# Side-chain swaps in an antibody Fv modeled against acylphosphatase

The target was a vertebrate acylphosphatase, a small enzyme that hydrolyzes acyl phosphates. Its site comprised the end of a helix, the loop and strand that follow it, and neighboring strands and loops.

Target sequence: MSAARRLKSVDYEVFGRVQGVCFRMYTEDEARKIGVVGWVKNTSKGTVTGQVQGPEEKVNSMMSWLSKVGSPSSRIDRTNFSNEKIISQLDYSNFSIRY

Starting Fv: VH: EVQLVESGGGLVQPGGSLRLSCAASGFDSDFSYGNWVRQAPGKGLEWVGEIEIKPKGYTTHYAESVKGRFTISRDDSKNSLYLQMNSLKTEDTAVYYCARLYLEPIPSTNGYIRTIPWGQGTTVTVSS VL: DIVMTQTPLSLSVTPGQPASISCKSSQSLVLSNGYSLLNWVLQKPGQSPQRLIYEASNRASGVPDRFSGSGSGTDFTLKISRVEAEDVGVYYCMQDLNPLTFGQGTKLEIK

Structure prediction before any mutation:
């Protein structure tokens, strides 16, 4: 299949035992392995939030990881996605941890 | 359609062994946590143990009452969960259920939430 | 382990009347994000447990709207607005934090 790739952007919030379990580090590592850009951070309410951008199929793979897997010591209870849209260009050059 | 089917139950003497199986279909069972839950005759539900998913190292956890005697395993290529029961006691007599914790889509937010489908159960009787 | 305590342990209800079951947990089931990891399951006579309510208040697929769940933290309630004959069985509350634990069950019977 040689169709031009569509770029997708999605915001996410991960709920559960997701802080204090290296979630952000594993998210950064997985994003780089898959080939997506964006960011991840902990929130004051105990969740992990961020944004993922890239080719649609790769963003879908990252969404699956953020929903079903997470870091080794994490236990994901829910993941919400929002602002899902097709974009014309990436807003980031890499995937980073925000504090 | 989500289905879980347990098998391998039967009558066994104290000190004996049995191996239970649970075949899953209708969902991505590779990313589901595997659980065994049992119900002694006339009693409530009791958690037996859990096995985590492959990316988490297939780590297992057990109720204190079965630790050291029971072993949970899984074969993702067969969508199957197993319970090896050794050194069986009369108090292990129960219907054994497979319960899988998996994440299903949330229609309104394009995300996933945890759900817990159950099997129909398989009966283990430990009796002299 | 998180202890789940149900009341009452038995209910006898005239068809068409409401029923209410309480469940208390020894620890909060609400994560800091506001979601409750409390489930209600029904075990009809001769059947395996089936999910009614997840996350304290969400009905599972195919569950009639006469069933509703409420509560947060440590106190949860299952209500049946109009009991029908098919509703007989044992109702369990269940939490799915680290290990699964269950209430004692509430047996619902028709008068």
């Amino acid at each position: 299949m040689s169709a031009a790739r569509r770029l997708k952007s999605v915001d996410y919030e991960v709920f559960g035992r997701v802080q204090g379990v290296c979630f952000r580090m594993y998210t950064e590592d997985e994003a780089r392995k898959i080939g997506v850009v964006g960011w991840v951070k902990n929130t004051s309410k105990g969740t992990v939030t961020g944004q993922v951008q890239g080719p649609e199929e790769k963003v879908n793979s990252m969404m699956s990881w953020l929903s079903k897997v997470g870091s080794p010591s994490s236990r994901i209870d829910r993941t919400n996605f929002s602002n899902e849209k097709i974009i014309s260009q990436l807003d980031y050059s890499n995937f980073s941890i925000r504090y | 359609e989500v289905q879980l089917v347990e098998s391998g139950g039967g009558l066994v003497q104290p000190g004996g062994s049995l191996r239970l199986s649970c075949a899953a279909s209708g969902f991505d069972s590779d990313f589901s946590y595997g659980n065994w839950v049992r119900q002694a005759p006339g009693k409530g539900l009791e958690w037996v143990g859990e096995i985590e998913i492959k990316p988490k190292g297939y780590t297992t956890h057990y109720a204190e009452s079965v630790k050291g005697r029971f072993t949970i395993s899984r074969d993702d290529s067969k969508n199957s969960l197993y319970l090896q029961m050794n050194s069986l006691k009369t108090e292990d007599t129960a219907v054994y259920y497979c319960a899988r914790l998996y994440l299903e889509p949330i229609p309104s937010t394009n995300g996933y939430i945890r759900t817990i489908p159950w099997g129909q159960g398989t009966t283990v009787t430990v009796s002299s | 382990d998180i202890v789940m305590t149900q009341t009452p342990l038995s209910l006898s209800v005239t068809p068409g009347q409401p029923a209410s079951i309480s469940c208390k947990s020894s620890q909060s089931l609400v994560l800091s994000n506001g979601y409750s990891l409390l489930n209600w399951v029904l075990q009809k006579p001769g059947q395996s447990p089936q999910r009614l309510i997840y996350e304290a208040s969400n009905r599972a697929s195919g569950v009639p709207d006469r069933f509703s769940g409420s509560g947060s933290g440590t106190d949860f309630t299952l209500k049946i607005s109009r009991v029908e004959a098919e509703d007989v069985g044992v109702y369990y509350c269940m939490q799915d934090l680290n290990p699964l634990t269950f209430g004692q069950g509430t047996k619902l019977e028709i008068k």

All structures here were modeled, and every effect on binding is a prediction drawn from them, with nothing measured. Binder residues are marked VH or VL and numbered sequentially along each chain. Each design was made from, and compared with, the best one so far, called the template.

## VL Y35->E

Swapping VL Y35 in CDR-L1 for glutamate sent computed binding sharply down. The tyrosine had rested against target R78. Glutamate could in principle pair with that arginine, but the complex could not be modeled reliably, so the value of the lost ring remained an inference. The starting Fv stayed the template.

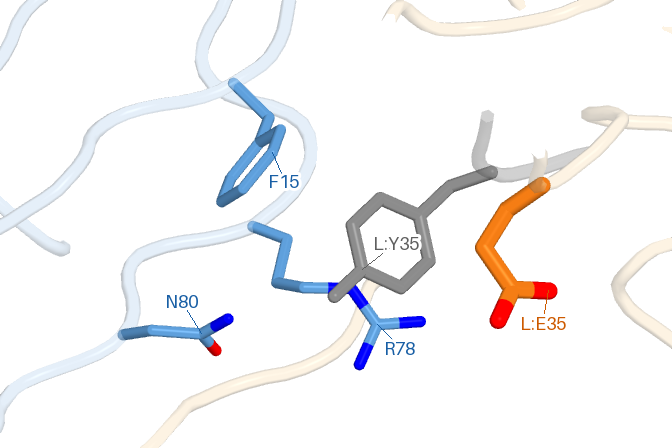
VL Y35->E is shown with the old side chain in gray, the new one in orange, and target F15, R78 and N80 in blue. The close-ups each come from a single predicted structure, whose polar contacts are dashed; only those that persist from model to model count as bonds in the text.

## VH Y112->F

Computed binding went down when VH Y112 in CDR-H3 became phenylalanine. The tyrosine had lain against target S67, K68 and F81, with a main-chain hydrogen bond to target T79. Only the hydroxyl was removed, so those contacts did not explain the loss, and the new model was too uncertain to interpret. The swap was dropped.

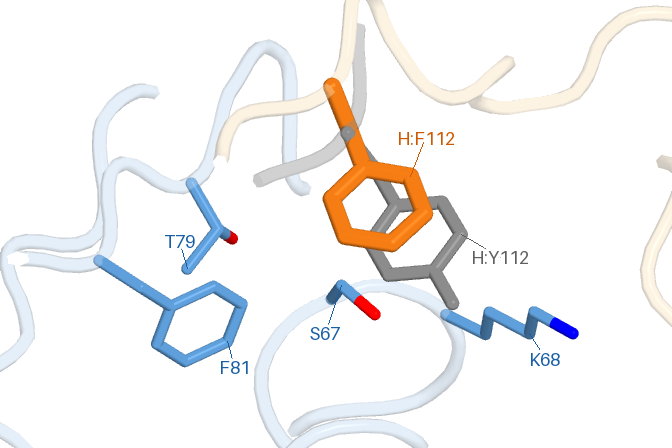
VH Y112->F is shown with target S67, K68, T79 and F81.

## VH G111->T

With threonine in place of VH G111 in CDR-H3, computed binding went up. Glycine had only grazed target T79 and F81, whereas threonine met target R78 and hydrogen-bonded to target N80. VH L103 also gained contact with target R78. A small side chain offering both a methyl and a hydroxyl probably suited this polar stretch of strand. This design became the template.

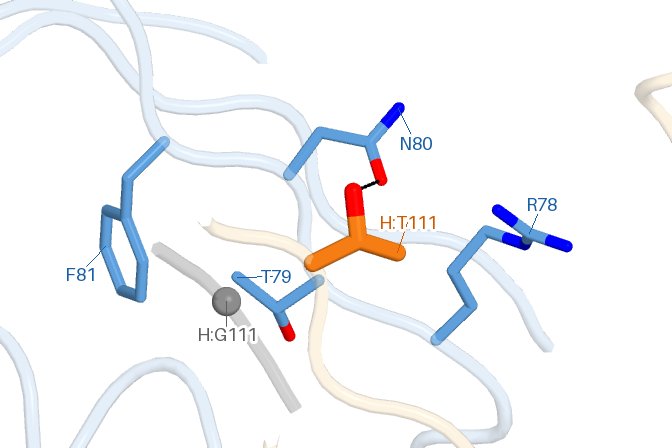
VH G111->T appears beside target R78, T79, N80 and F81.

## VH Y112->W + VL L31->F

Tryptophan at VH 112, together with phenylalanine at VL 31 in CDR-L1, left computed binding about level. The tryptophan preserved the tyrosine's contacts with target S67, T79 and F81 and added target K68. VL F31 retained the leucine's contact with target D77 and reached target F15 and G16, as did its neighbor VL S32. The larger rings seemed to fit without net benefit, and neither was kept.

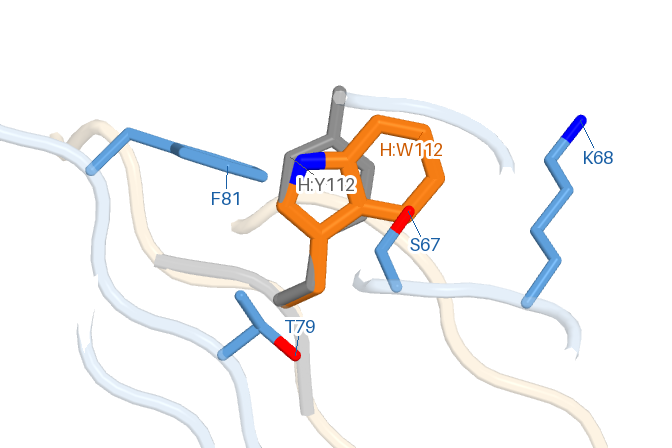
VH Y112->W is drawn with target S67, K68, T79 and F81.

## VL Y35->E with VH T111 present

Made on the template carrying VH T111, the VL Y35->E swap brought computed binding down. Here the tyrosine had lain against target F15 and R78, while glutamate only brushed the arginine. VH I113 also lost its contact with target R78. The position appeared to need a broad packing surface more than a complementary charge, and the tyrosine stayed.

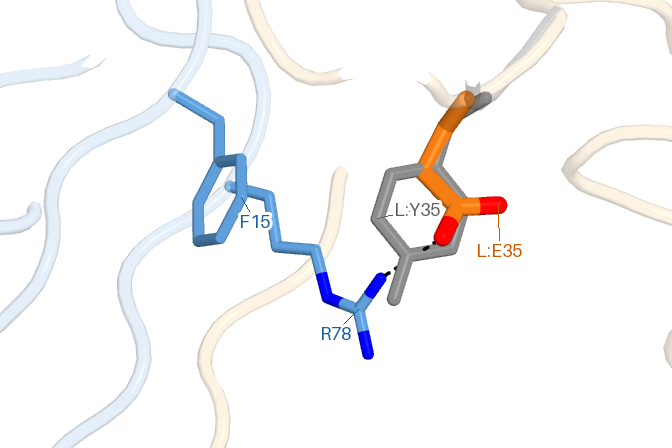
VL Y35->E is shown next to target F15 and R78.

## VL S32->Y

Computed binding hardly moved when VL S32 in CDR-L1 was swapped for tyrosine. Serine had sat against target G46 and hydrogen-bonded to the backbone of target K45 and G46. Tyrosine instead skimmed target F15, G16, K45, G46 and T47. Wider, looser contact may have offset the lost hydrogen bonds. The template was unchanged.

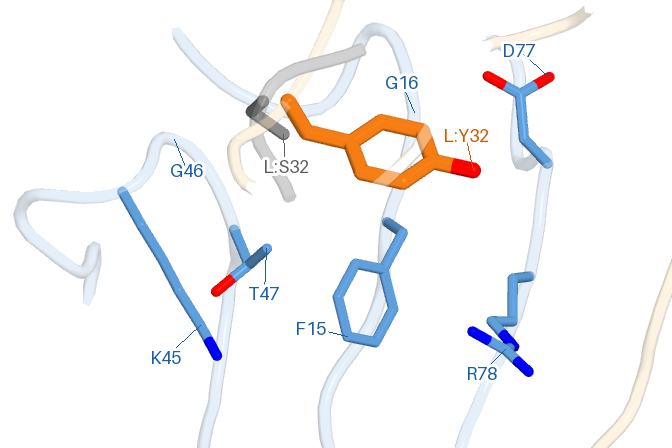
VL S32->Y appears among target F15, G16, K45, G46, T47, D77 and R78.

## VH P55->E + VH K56->A

The paired CDR-H2 swaps VH P55->E + VH K56->A drove computed binding far down. Proline had rested on target V69 at the helix end. Lysine had lain along target P72 and hydrogen-bonded to the backbone of target V69 and S74.

No dependable model of the new complex emerged. Exposed carbonyls at the end of a helix generally favor a positive charge, so removing lysine while adding an acid was plausibly a poor match, although the two effects could not be separated. Both swaps were discarded.

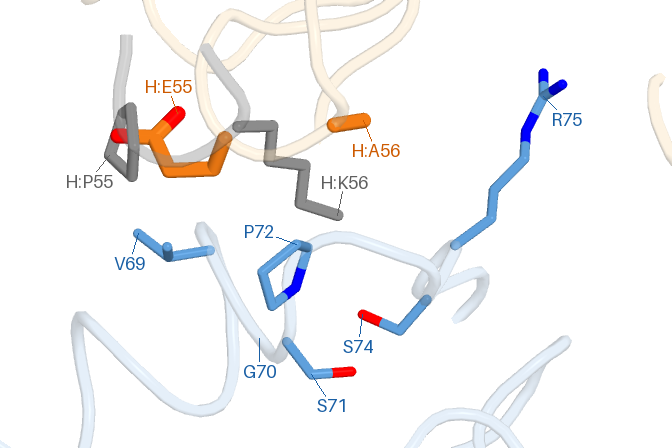
VH P55->E + VH K56->A is shown with target V69, G70, S71, P72, S74 and R75.

## VL L37->F

Phenylalanine at VL 37 in CDR-L1 took computed binding down. Leucine had contacted target D77, but the ring lay against target G16 and R17 instead. VL L31 lost target D77, VL N33 lost target F15, and VL E55 came close to the like-charged target D77.

The bulkier residue seemed to have disturbed its surroundings, outweighing a new salt bridge from VH E52 to target R75 and a main-chain hydrogen bond from VH R114 to target D77. Leucine was retained.

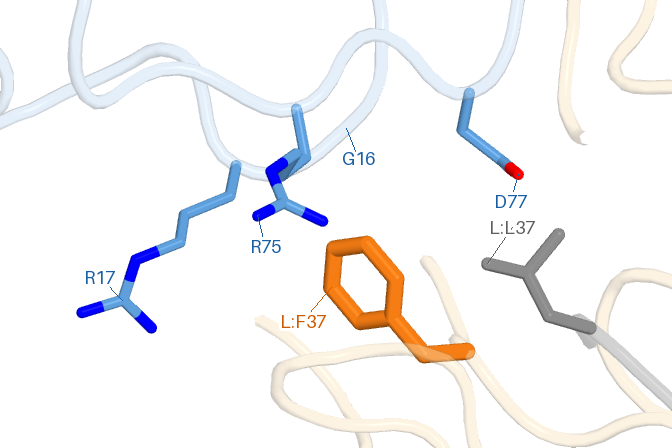
VL L37->F is drawn beside target G16, R17, R75 and D77.

## VH E50->Y + VL L37->Y

Computed binding went down with tyrosines at both VH 50, in CDR-H2, and VL 37. VH E50 had formed a salt bridge with target R75, and its replacement found no lasting partner. VL Y37 stayed against target D77 and added a hydrogen bond to it.

Nearby, VL N33, Y35 and L97 gained contacts with target K45, D77 and R75, respectively, while VL L31 lost target D77 and VL Y35 lost target F15. The missing salt bridge, crowding in CDR-L1 or both could have been responsible. Neither swap was carried forward.

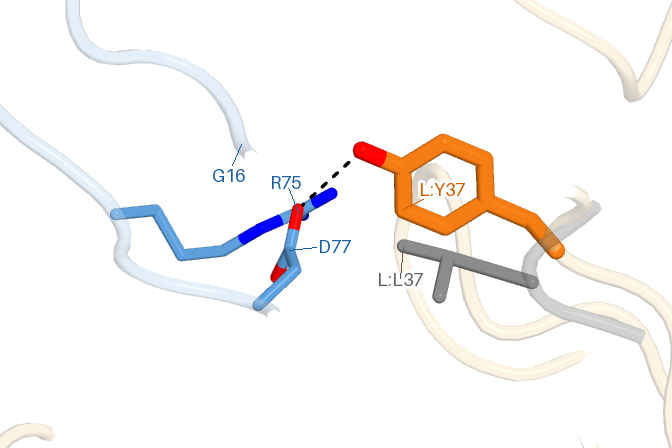
VL L37->Y is shown with target G16, R75 and D77.

## VH Y112->I + VL E55->Y

Combining isoleucine at VH 112 with tyrosine at VL 55 in CDR-L2 sent computed binding steeply down. VH Y112 had spanned target S67 and F81 and bonded to the target T79 backbone, and VL E55 had formed a salt bridge with target R78. The new design could not be placed on the target with any certainty. Losing either the flat ring or the charge pair may have mattered, and the template kept both.

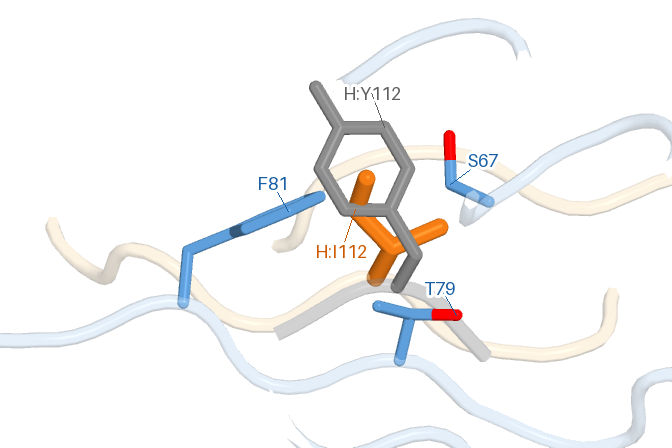
VH Y112->I appears with target S67, T79 and F81.

## VL N33->G

When VL N33 in CDR-L1 became glycine, computed binding went up. The asparagine's contact with target F15 gave way to a main-chain hydrogen bond with target K45. In addition, VL L31 settled against target G16, and VL S32 hydrogen-bonded to that residue's backbone. Glycine's small size and conformational freedom probably let the loop fit more closely. The swap joined VH T111 in the template.

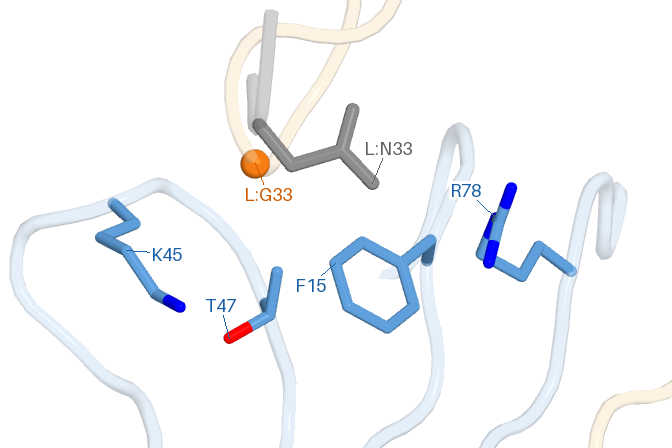
VL N33->G is shown near target F15, K45, T47 and R78.

## VH L103->N

Computed binding went up on swapping VH L103 in CDR-H3 for asparagine. Leucine had lain across target I76, D77 and R78. Asparagine hydrogen-bonded to the backbone of target S67 and I76, and VH R114 also gained a bond to the target I76 backbone. Exposed main-chain groups between helix and strand were apparently better served by an amide than by a similarly sized hydrocarbon. This design became the template.

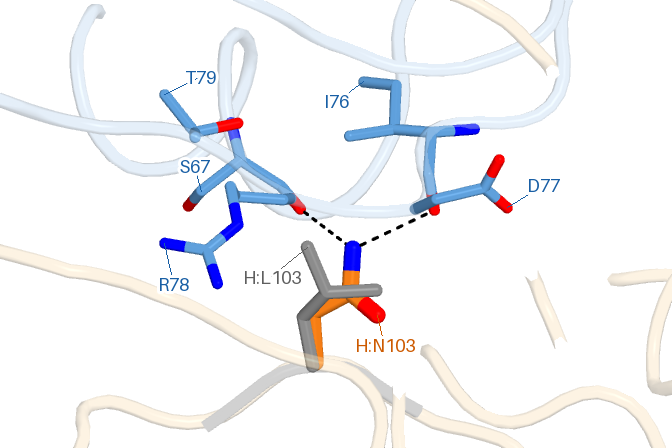
VH L103->N is drawn with target S67, I76, D77, R78 and T79.

## VL P99->Y

Tyrosine in place of VL P99 in CDR-L3 made no clear difference to computed binding. Neither residue kept up any contact with the target, which suggested that the position lay outside the interface. Proline remained in the template.

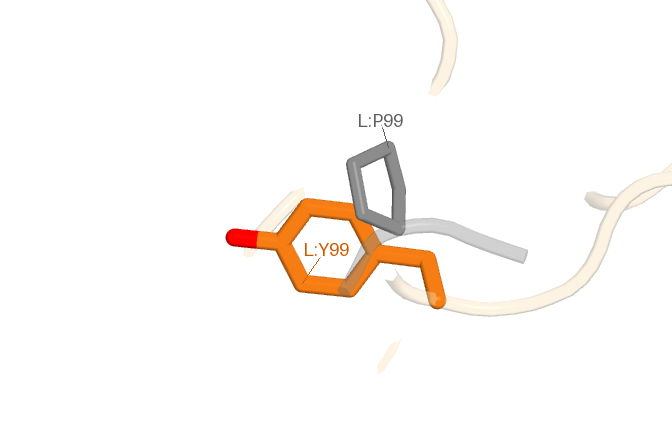
VL P99->Y is shown with no target residue near enough to draw.

## VH N103->W + VH I113->Q

With tryptophan at VH 103 and glutamine at VH 113, both in CDR-H3, computed binding went down by a large margin. Tryptophan lay against target I76 and kept a hydrogen bond to its backbone, but lost the asparagine's bond to target S67. Glutamine gave up the isoleucine's packing against target R78 and only grazed target D77.

Elsewhere, VH K56 lost a hydrogen bond to target S74, while VH Y112 gained contact with target K68. The indole may have been too large to link helix and strand as asparagine had, but neither swap was tested alone. Both were dropped.

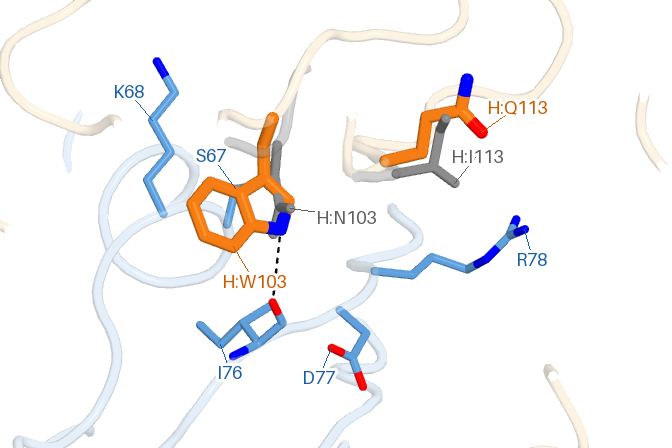
VH N103->W + VH I113->Q appears with target S67, K68, I76, D77 and R78.

## VH N110->M + VH I113->V

The CDR-H3 pair VH N110->M + VH I113->V moved computed binding up. Methionine preserved the asparagine's packing and main-chain hydrogen bond with target F81, and replaced a hydrogen bond to target E84 with packing. Valine made only glancing contact with target D77 and R78, where isoleucine had pressed against the arginine. A longer nonpolar side chain may have suited the surface around target F81, but the gain could not be assigned to either swap. Both entered the template.

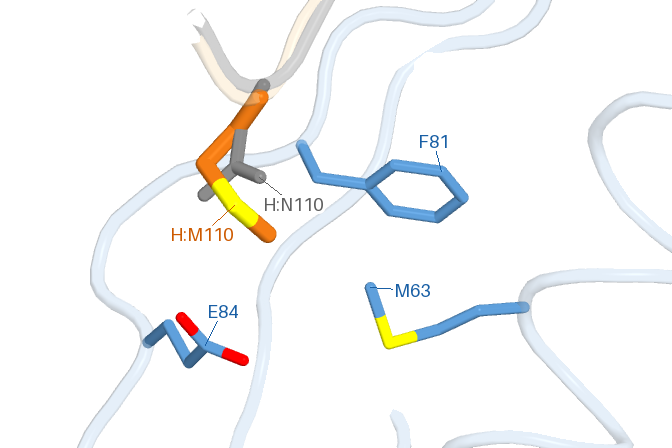
VH N110->M is shown beside target M63, F81 and E84.

## VL L37->K

Computed binding held steady when VL L37 became lysine. Like leucine, lysine lay against target D77, and VH R114 gained packing there too. Despite the opposite charges, lysine formed no salt bridge with the aspartate, so its flexible chain probably just stood in for leucine. The swap was not kept.

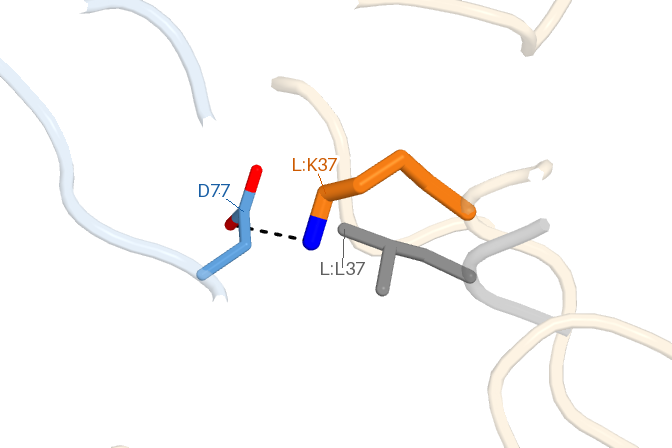
VL L37->K is drawn next to target D77.

## VH S108->E + VL L31->Y

Glutamate at VH 108 in CDR-H3, combined with tyrosine at VL 31, left computed binding essentially unchanged. Neither serine nor glutamate at VH 108 engaged the target consistently, and VL Y31 rested on target G16 as leucine had. The unchanged contacts were consistent with the outcome, and the template stood.

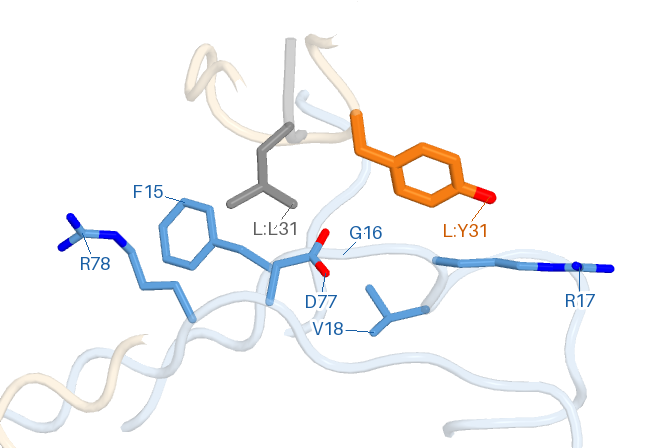
VL L31->Y appears among target F15, G16, R17, V18, D77 and R78.

## VH L103->N + VH N110->M + VH G111->T + VH I113->V + VL N33->G

The best design overall carried these five swaps. Its computed binding was far above that of the starting Fv, and its interface was modeled with confidence.

Final Fv: VH: EVQLVESGGGLVQPGGSLRLSCAASGFDSDFSYGNWVRQAPGKGLEWVGEIEIKPKGYTTHYAESVKGRFTISRDDSKNSLYLQMNSLKTEDTAVYYCARLYNEPIPSTMTYVRTIPWGQGTTVTVSS VL: DIVMTQTPLSLSVTPGQPASISCKSSQSLVLSGGYSLLNWVLQKPGQSPQRLIYEASNRASGVPDRFSGSGSGTDFTLKISRVEAEDVGVYYCMQDLNPLTFGQGTKLEIK

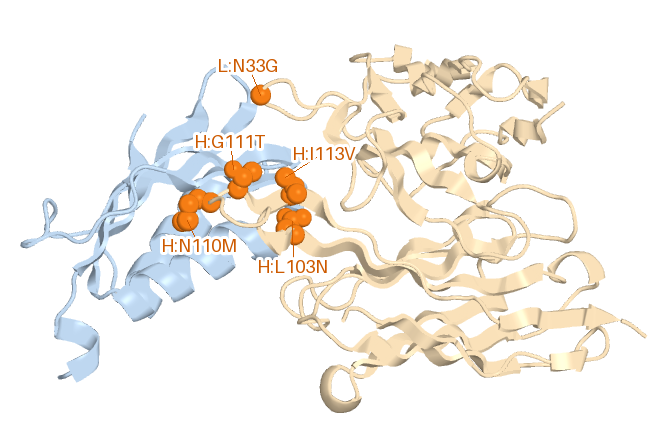
The whole final complex is shown with the target in pale blue, the binder in pale orange and the side chains that differ from the start as orange spheres.

The predictions favored a CDR-H3 that followed the target strand from I76 to F81 and hydrogen-bonded to its backbone. This meant a small amide at VH 103, threonine at VH 111 and tyrosine at VH 112, where tryptophan was tolerated in a paired swap. Methionine at VH 110 and valine at VH 113 were favored together.

In CDR-L1, the models preferred glycine at VL 33, an aromatic ring at VL 35 against target F15 and R78, and a nonaromatic chain at VL 37. The final model also paired VH E50, VH R114 and VL E55 with the opposite charges of target R75, D77 and R78, while VH P55 and K56 held the helix end.

The predictions argued against glutamate at VL 35 and against phenylalanine at VL 37 or VH 112. On the less direct evidence of paired swaps, they also disfavored a bulky ring at VH 103, an aliphatic residue at VH 112, replacement of VH P55 and K56, and removal of the acids facing the target's arginines.